User: The target is a response regulatory domain-containing protein from Alphaproteobacteria.

Target sequence: MNDLTQTRLLAGRAILVVEDQYVIAEELAQLLLQLGAQVIGPFARVDIDLAAQPRPDAALLDIHLRGRPVFALADRLRAEGVPLLFLTGYDASVLPPAYRDLPWLSKPVDARQLATALAGLLGAGEAG

Starting minibinder: MRRLREIFEESGNYQAVYDFLRREAPDLESARRLEAELEAEGRPEDEDWRNVLAAVRHYIRLLQ

Computed backbone of the complex, before any changes:
């Protein structure tokens, strides 16, 4: 049963999702929707017109995108004060030094892990 | 269908693909027709084609 995921911990929050593989992107979107979030995207690429999107409350970024690295987008989002959560299929050792202290989750993403990480991220960002 | 694949190739936005499917293929028969058209293109080496086909198949499962 998914009673914990039905608490809508992310109600009223907009989460940007960047993930190029459909199956993973869809799983993430459904988890976020179950938690009450608005999903921005999912986007398969980093060349996103952020001005055309609602302002994200947080961003969920896959490290292992095809083509361009996600870190240029991560820099832009962080400069705007958007908290970041990274996804990786392996380990976080591939993160540049600027990002290595930021939170990350390994794929496949568990609903409780996702909810806990984003709720903490949004609470920490607001406390500052 | 060429329009669906073009939407994804241009934007990289899966929400745009779902919005198109809800507008243009709101029932199982129309969604199966789009699936068949996409399969007939037969571009298994094209990752965008594979991802769009996966999206259409998932959408069909939701309609059932």
């Amino acid at each position: 049963m998914n009673d914990l995921t039905q608490t809508r911990l992310l109600a009223g929050r907009a989460i940007l999702v960047v993930e190029d593989q459909y199956v993973i992107a869809e799983e993430l979107a459904q988890l976020l929707l179950q938690l009450g979030a608005q999903v921005i995207g999912p986007f398969a690429r980093v060349d996103i017109d952020l001005a055309a999107q609602p302002r994200p409350d947080a961003a969920l970024l896959d490290i292992h995108l095809r083509g361009r690295p996600v870190f240029a987008l991560a820099d832009r989002l962080r400069a705007e004060g958007v908290p970041l959560l990274f996804l990786t299929g392996y380990d976080a050792s591939v993160l540049p030094p600027a990002y290595r202290d930021l939170p990350w989750l390994s794929k496949p993403v568990d609903a409780r892990q996702l909810a806990t990480a984003l709720a903490g991220l949004l609470g920490a960002g607001e406390a500052g | 269908m060429r329009r669906l694949r073009e939407i994804f190739e241009e934007s990289g936005n899966y929400q745009a693909v779902y919005d198109f499917l809800r507008r243009e293929a709101p029932d199982l028969e129309s969604a199966r027709r789009l699936e068949a058209e996409l399969e007939a293109e037969g571009r298994p080496e094209d990752e965008d084609w594979r991802n769009v086909l996966a999206a259409v198949r998932h959408y069909i499962r939701l309609l059932q």

Model: All structures and binding outcomes here are predictions, with no experimental measurements behind them.

User: What do G12V and A54E do to the starting binder?

Model: They are expected to hurt binding. Originally, the binder's loop residue Gly12 forms a backbone hydrogen bond with target Ala44, and Ala54 rests against target Tyr22. The mutant cannot be placed reliably, so its contacts are unknown.

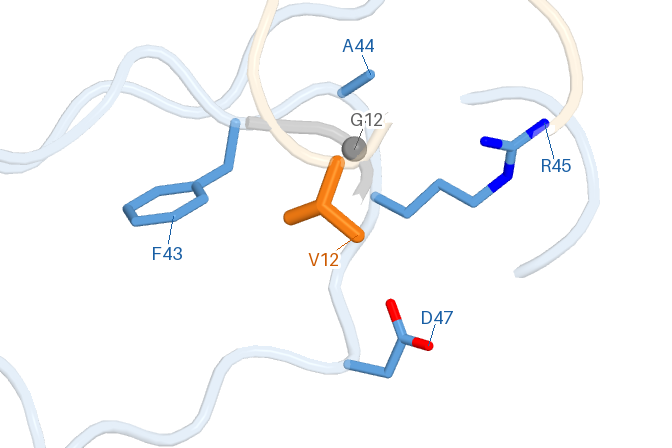
G12V near target Phe43, Ala44 and Arg45, with the old side chain gray, the new orange and target residues blue. Here and below, any dashes link polar atoms that lie close in one sampled model; the text goes by what most predictions agree on, which may be fewer bonds.

User: What about Y14L, Q15R and D48N?

Model: Predicted binding is reduced. In helix 2, Tyr14 nestles among target Tyr22, Ala25, Pro42 and Ala44, while Gln15 only grazes the surface. The binder's Asp48 pairs with target Arg45. No dependable pose emerges to show which mutation matters.

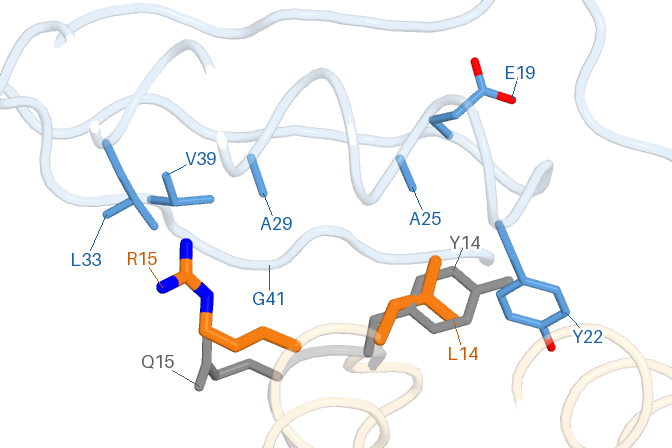
Y14L and Q15R near target Tyr22, Ala25 and Gly41.

User: And Y14F with Y18R?

Model: This pair is predicted to improve binding greatly and becomes the current lead. Phe14 loses tyrosine's hydrogen bond to the target's Asp20 backbone but keeps the ring's packing and adds target Gln21. Arg18 trades Tyr18's contacts with target Tyr22 for a salt bridge to target Glu26. Shedding a partly buried hydroxyl, pairing opposite charges, or both may explain the gain.

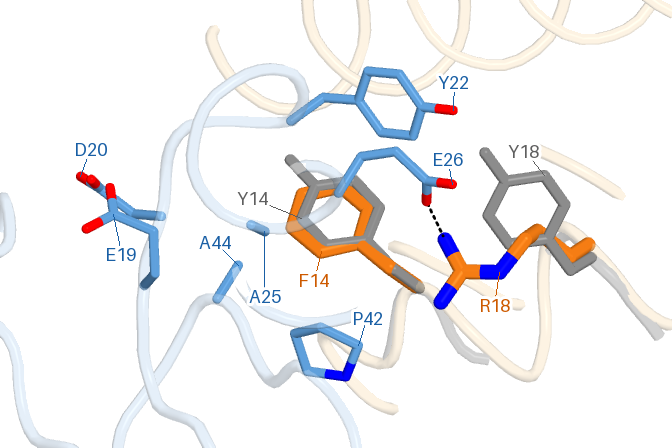
Y14F and Y18R with target Asp20, Tyr22 and Glu26.

User: How do F14Y and E47Q compare with that?

Model: They are computed to be unfavorable. Tyr14 regains its bond to target Asp20 but loses target Gln21. In helix 4, Gln47 replaces a like-charge encounter with that aspartate by a hydrogen bond, sacrificing the salt bridge to target Arg66. The new bonds apparently do not repay the losses.

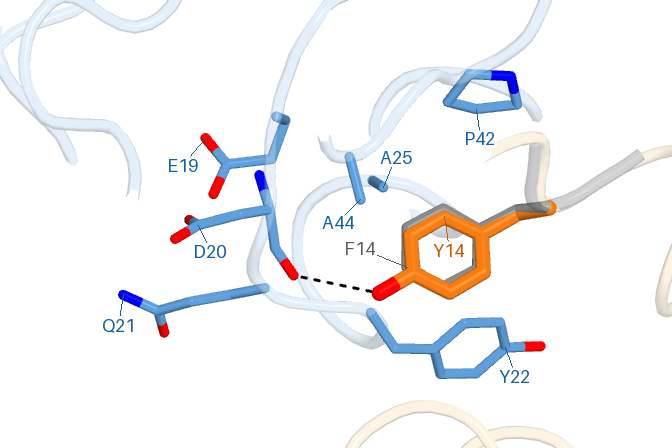
F14Y among target Asp20, Gln21 and Tyr22.

User: What happens with R3S, S11T and R18K?

Model: Predicted binding is improved, making this the current lead. Lys18 keeps the salt bridge to target Glu26, Thr11 brushes target Phe43 and Arg45 as serine did, and position 3 stays off the interface. These similar contacts do not explain the gain.

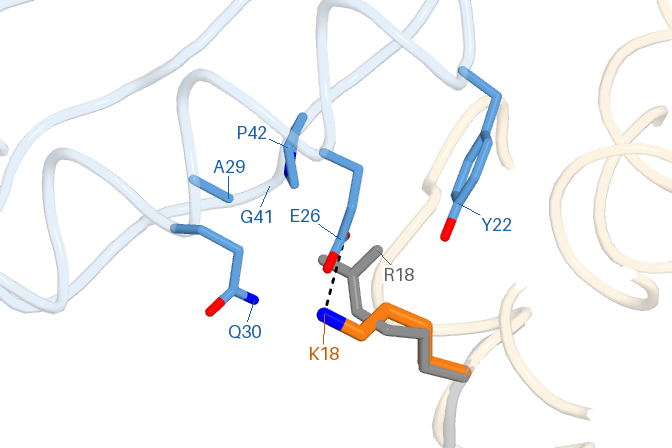
R18K beside target Tyr22, Glu26 and Gln30.

User: And E9P with K18R?

Model: The pair is predicted to impair binding. Arg18 still pairs with target Glu26, but Pro9 loses the backbone hydrogen bond that Glu9 makes to target Arg45. Proline may distort helix 1, although the return to arginine could also contribute.

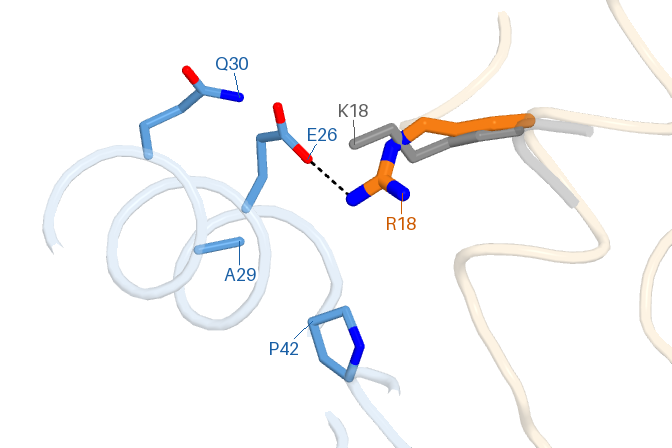
K18R beside target Glu26 and Gln30.

User: How does a mutant with E10P and F14Y fare?

Model: Its predicted binding is sharply reduced. Pro10 loses a faint contact with target Arg45 and may disrupt helix 1. Tyr14 hydrogen-bonds to the target backbone at Asp20 and Tyr22 but gives up phenylalanine's packing against target Asp20 and Gln21.

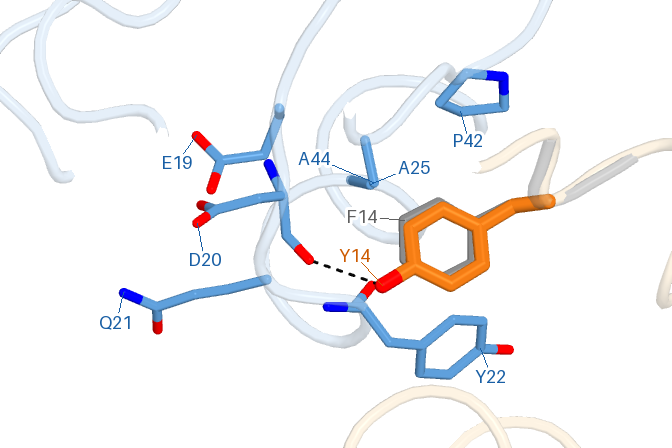
F14Y with target Asp20, Tyr22 and Pro42.

User: What about F14L, E47M and A55N?

Model: They are expected to hurt considerably. They remove the binder's central ring, its charge partner for target Arg66, and a small side chain against target Tyr22. Any of these could matter, and there is no trustworthy pose to consult.

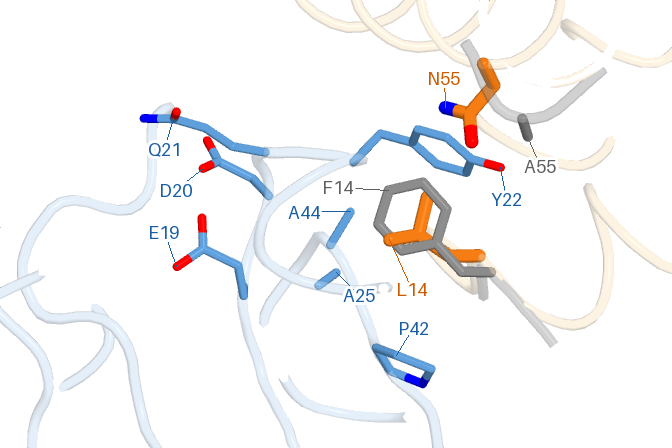
F14L and A55N near target Tyr22, Ala25 and Pro42.

User: And A54K with A55E?

Model: Predicted binding is essentially unchanged, so the current lead stays. Both longer side chains lie against target Tyr22 as the alanines did, perhaps using their nonpolar stems, though Phe14 loses contact with target Gln21.

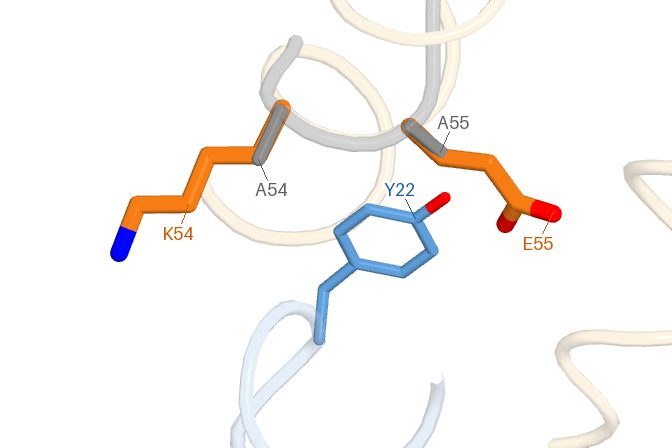
A54K and A55E beside target Tyr22.

User: What do E9Y, F14L and E47Q do?

Model: They are computed to be strongly unfavorable. Leu14 keeps the backbone bond to target Pro42, but of phenylalanine's broad packing only target Tyr22 remains, suggesting that leucine underfills the site. Gln47 also loses the salt bridge to target Arg66, while Tyr9 preserves the backbone bond to target Arg45.

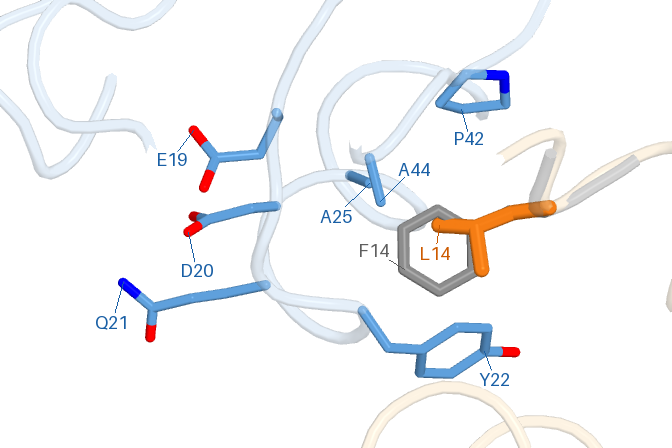
F14L among target Tyr22, Pro42 and Ala44.

User: How about E10D, G12S and D48E?

Model: This combination is predicted to impair binding. Ser12 keeps its backbone bond and adds contact with target Arg45, which position 10 still skims and position 48 no longer reaches. Elsewhere, some contacts appear, but Phe8 leaves target Ala44, and Asn51 and Ala54 stop packing against target Tyr22. The binder may sit differently.

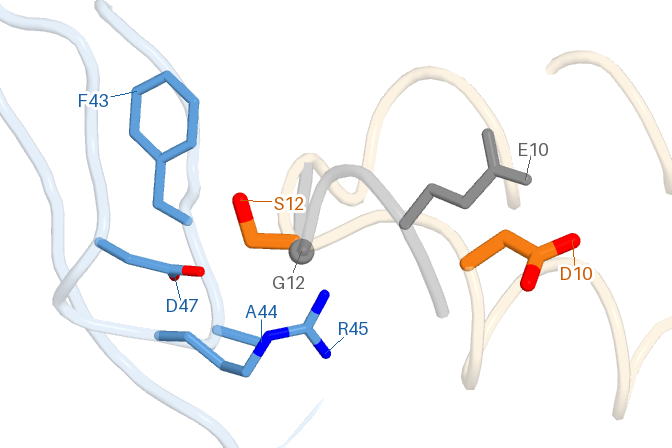
G12S and E10D near target Ala44 and Arg45.

User: And A54G with A55S?

Model: Predicted binding is greatly reduced. Both positions go from packing against target Tyr22 to scarcely meeting it. Asn51 also loses its packing there, and Phe14 loses target Gln21. The ring seems to need nonpolar support, and glycine may additionally loosen helix 4.

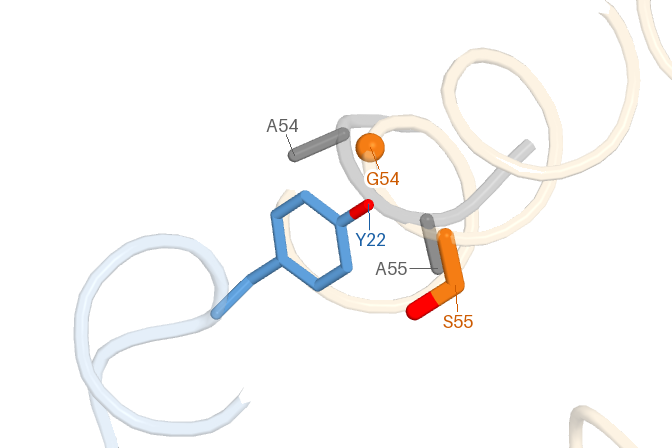
A54G and A55S beside target Tyr22.

User: What comes of N13R, K18Y and E47P?

Model: They are expected to hurt badly. Arg13 maintains the loop's contact with target Phe43, but Tyr18 engages target Tyr22 instead of Glu26, and Pro47 hardly reaches target Arg66. Losing both salt bridges is a plausible cause.

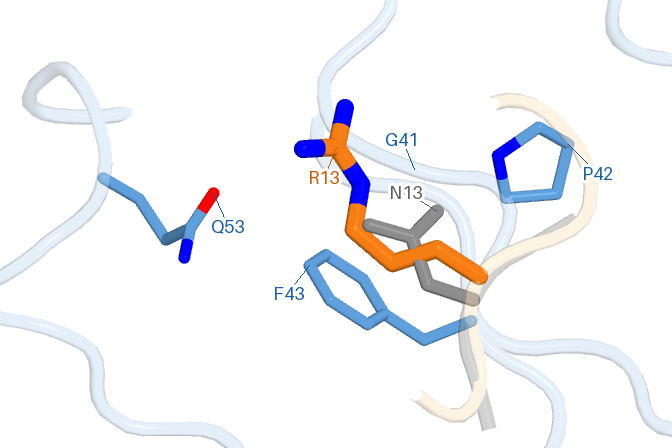
N13R near target Pro42 and Phe43.

User: What about E9L and E47A?

Model: These are computed to be unfavorable. Leu9 retains the backbone bond to target Arg45, whereas the short, neutral Ala47 gives up packing and charge pairing with target Arg66. That makes E47A the likelier cause, though it is not isolated.

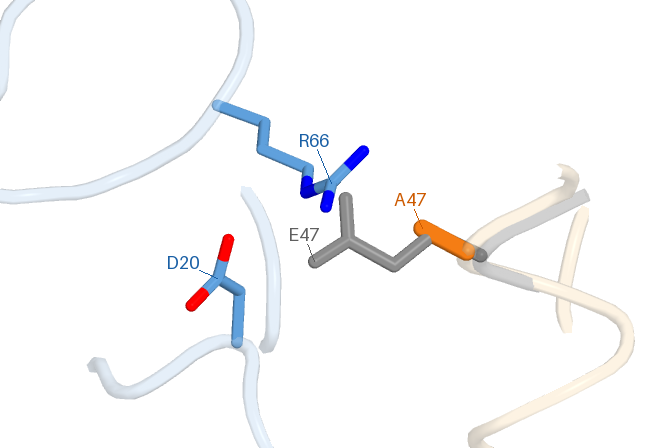
E47A with target Asp20 and Arg66.

User: And G12R with F14D?

Model: They are predicted to impair binding severely, and the mutant has no reliable pose. Aspartate would put a charge where Phe14 meets largely nonpolar surface and target Asp20. Arginine would bring a like charge toward target Arg45.

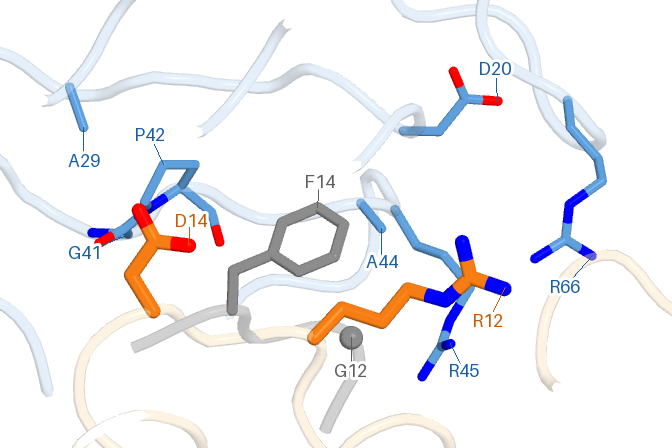
F14D and G12R, overlaid on the earlier design's pose, near target Asp20, Ala44 and Arg45.

User: How do E9S and G12P fare?

Model: Predicted binding stays about the same, and neither is kept. The backbone bonds from position 9 to target Arg45 and from position 12 to target Ala44 survive, and Pro12 adds contact with that arginine. Glycine therefore appears dispensable here.

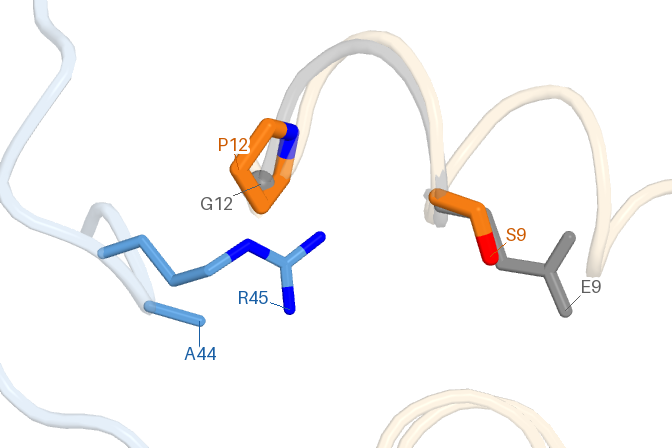
G12P and E9S beside target Ala44 and Arg45.

User: What about I7V and F20W?

Model: They are expected to help, and this mutant becomes the current lead. Neither position touches the target consistently, before or after, so contacts do not explain it. Altered packing within the binder is one possibility.

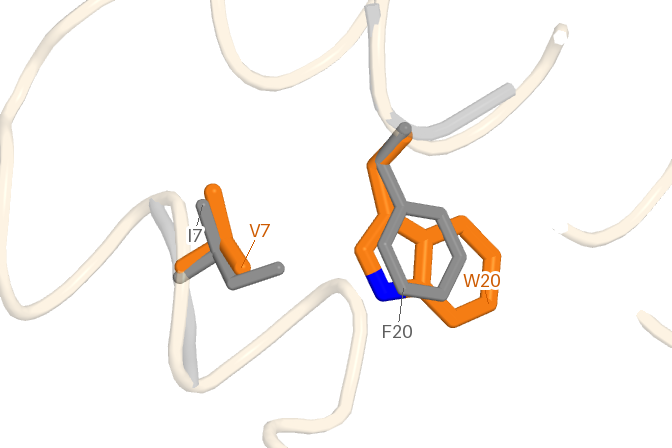
I7V and F20W, with no target residue close enough to draw.

User: And F14W with A54Y?

Model: Predicted binding is much reduced. Trp14 gains a hydrogen bond to the target's Glu19 backbone but loses target Gln21, and Tyr54 only grazes target Tyr22, where alanine sat snugly. Either ring may be too bulky to seat well.

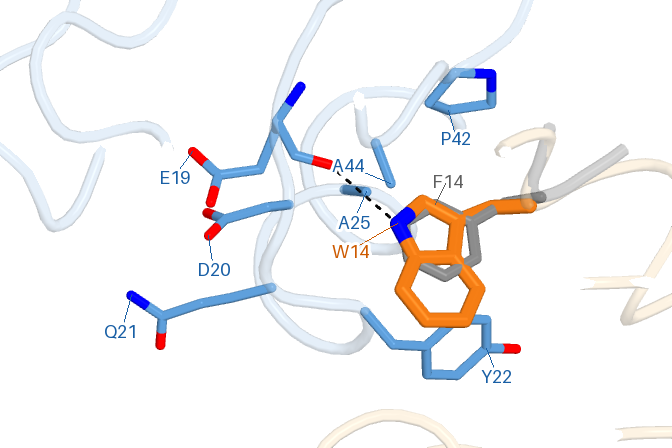
F14W among target Glu19, Gln21 and Tyr22.

User: Which design comes out best, and what does this target want?

Model: The best carries R3S, I7V, S11T, Y14F, Y18K and F20W, with predicted binding greatly improved over the start and a confidently modelled interface.

Final sequence: MRSLREVFEETGNFQAVKDWLRREAPDLESARRLEAELEAEGRPEDEDWRNVLAAVRHYIRLLQ

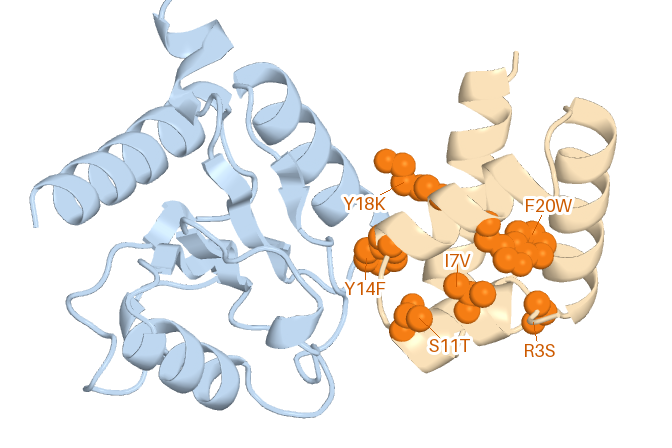
The final complex, with the target pale blue, the binder pale orange and side chains that differ from the start as orange spheres.

The predictions favor phenylalanine at binder position 14, filling the site lined by target Asp20, Gln21, Tyr22, Ala25, Pro42 and Ala44. They also favor a positive residue at 18, possibly lysine over arginine, facing target Glu26, and glutamate at 47 beside target Arg66. The binder's Asn51, Ala54, Ala55 and His58 surround target Tyr22, where alanines suffice and a lysine and glutamate pair is tolerated. Binder positions 9 and 12 bond through their backbones and accept some variety, while Phe8 and Asn13 cover target Ala44 and Phe43.

They disfavor tyrosine, leucine, tryptophan or aspartate at 14, proline at 9 or 10, glycine with serine at 54 and 55, and removing the charges at 18 and 47. Every mutant combines mutations, so these individual preferences remain inferences.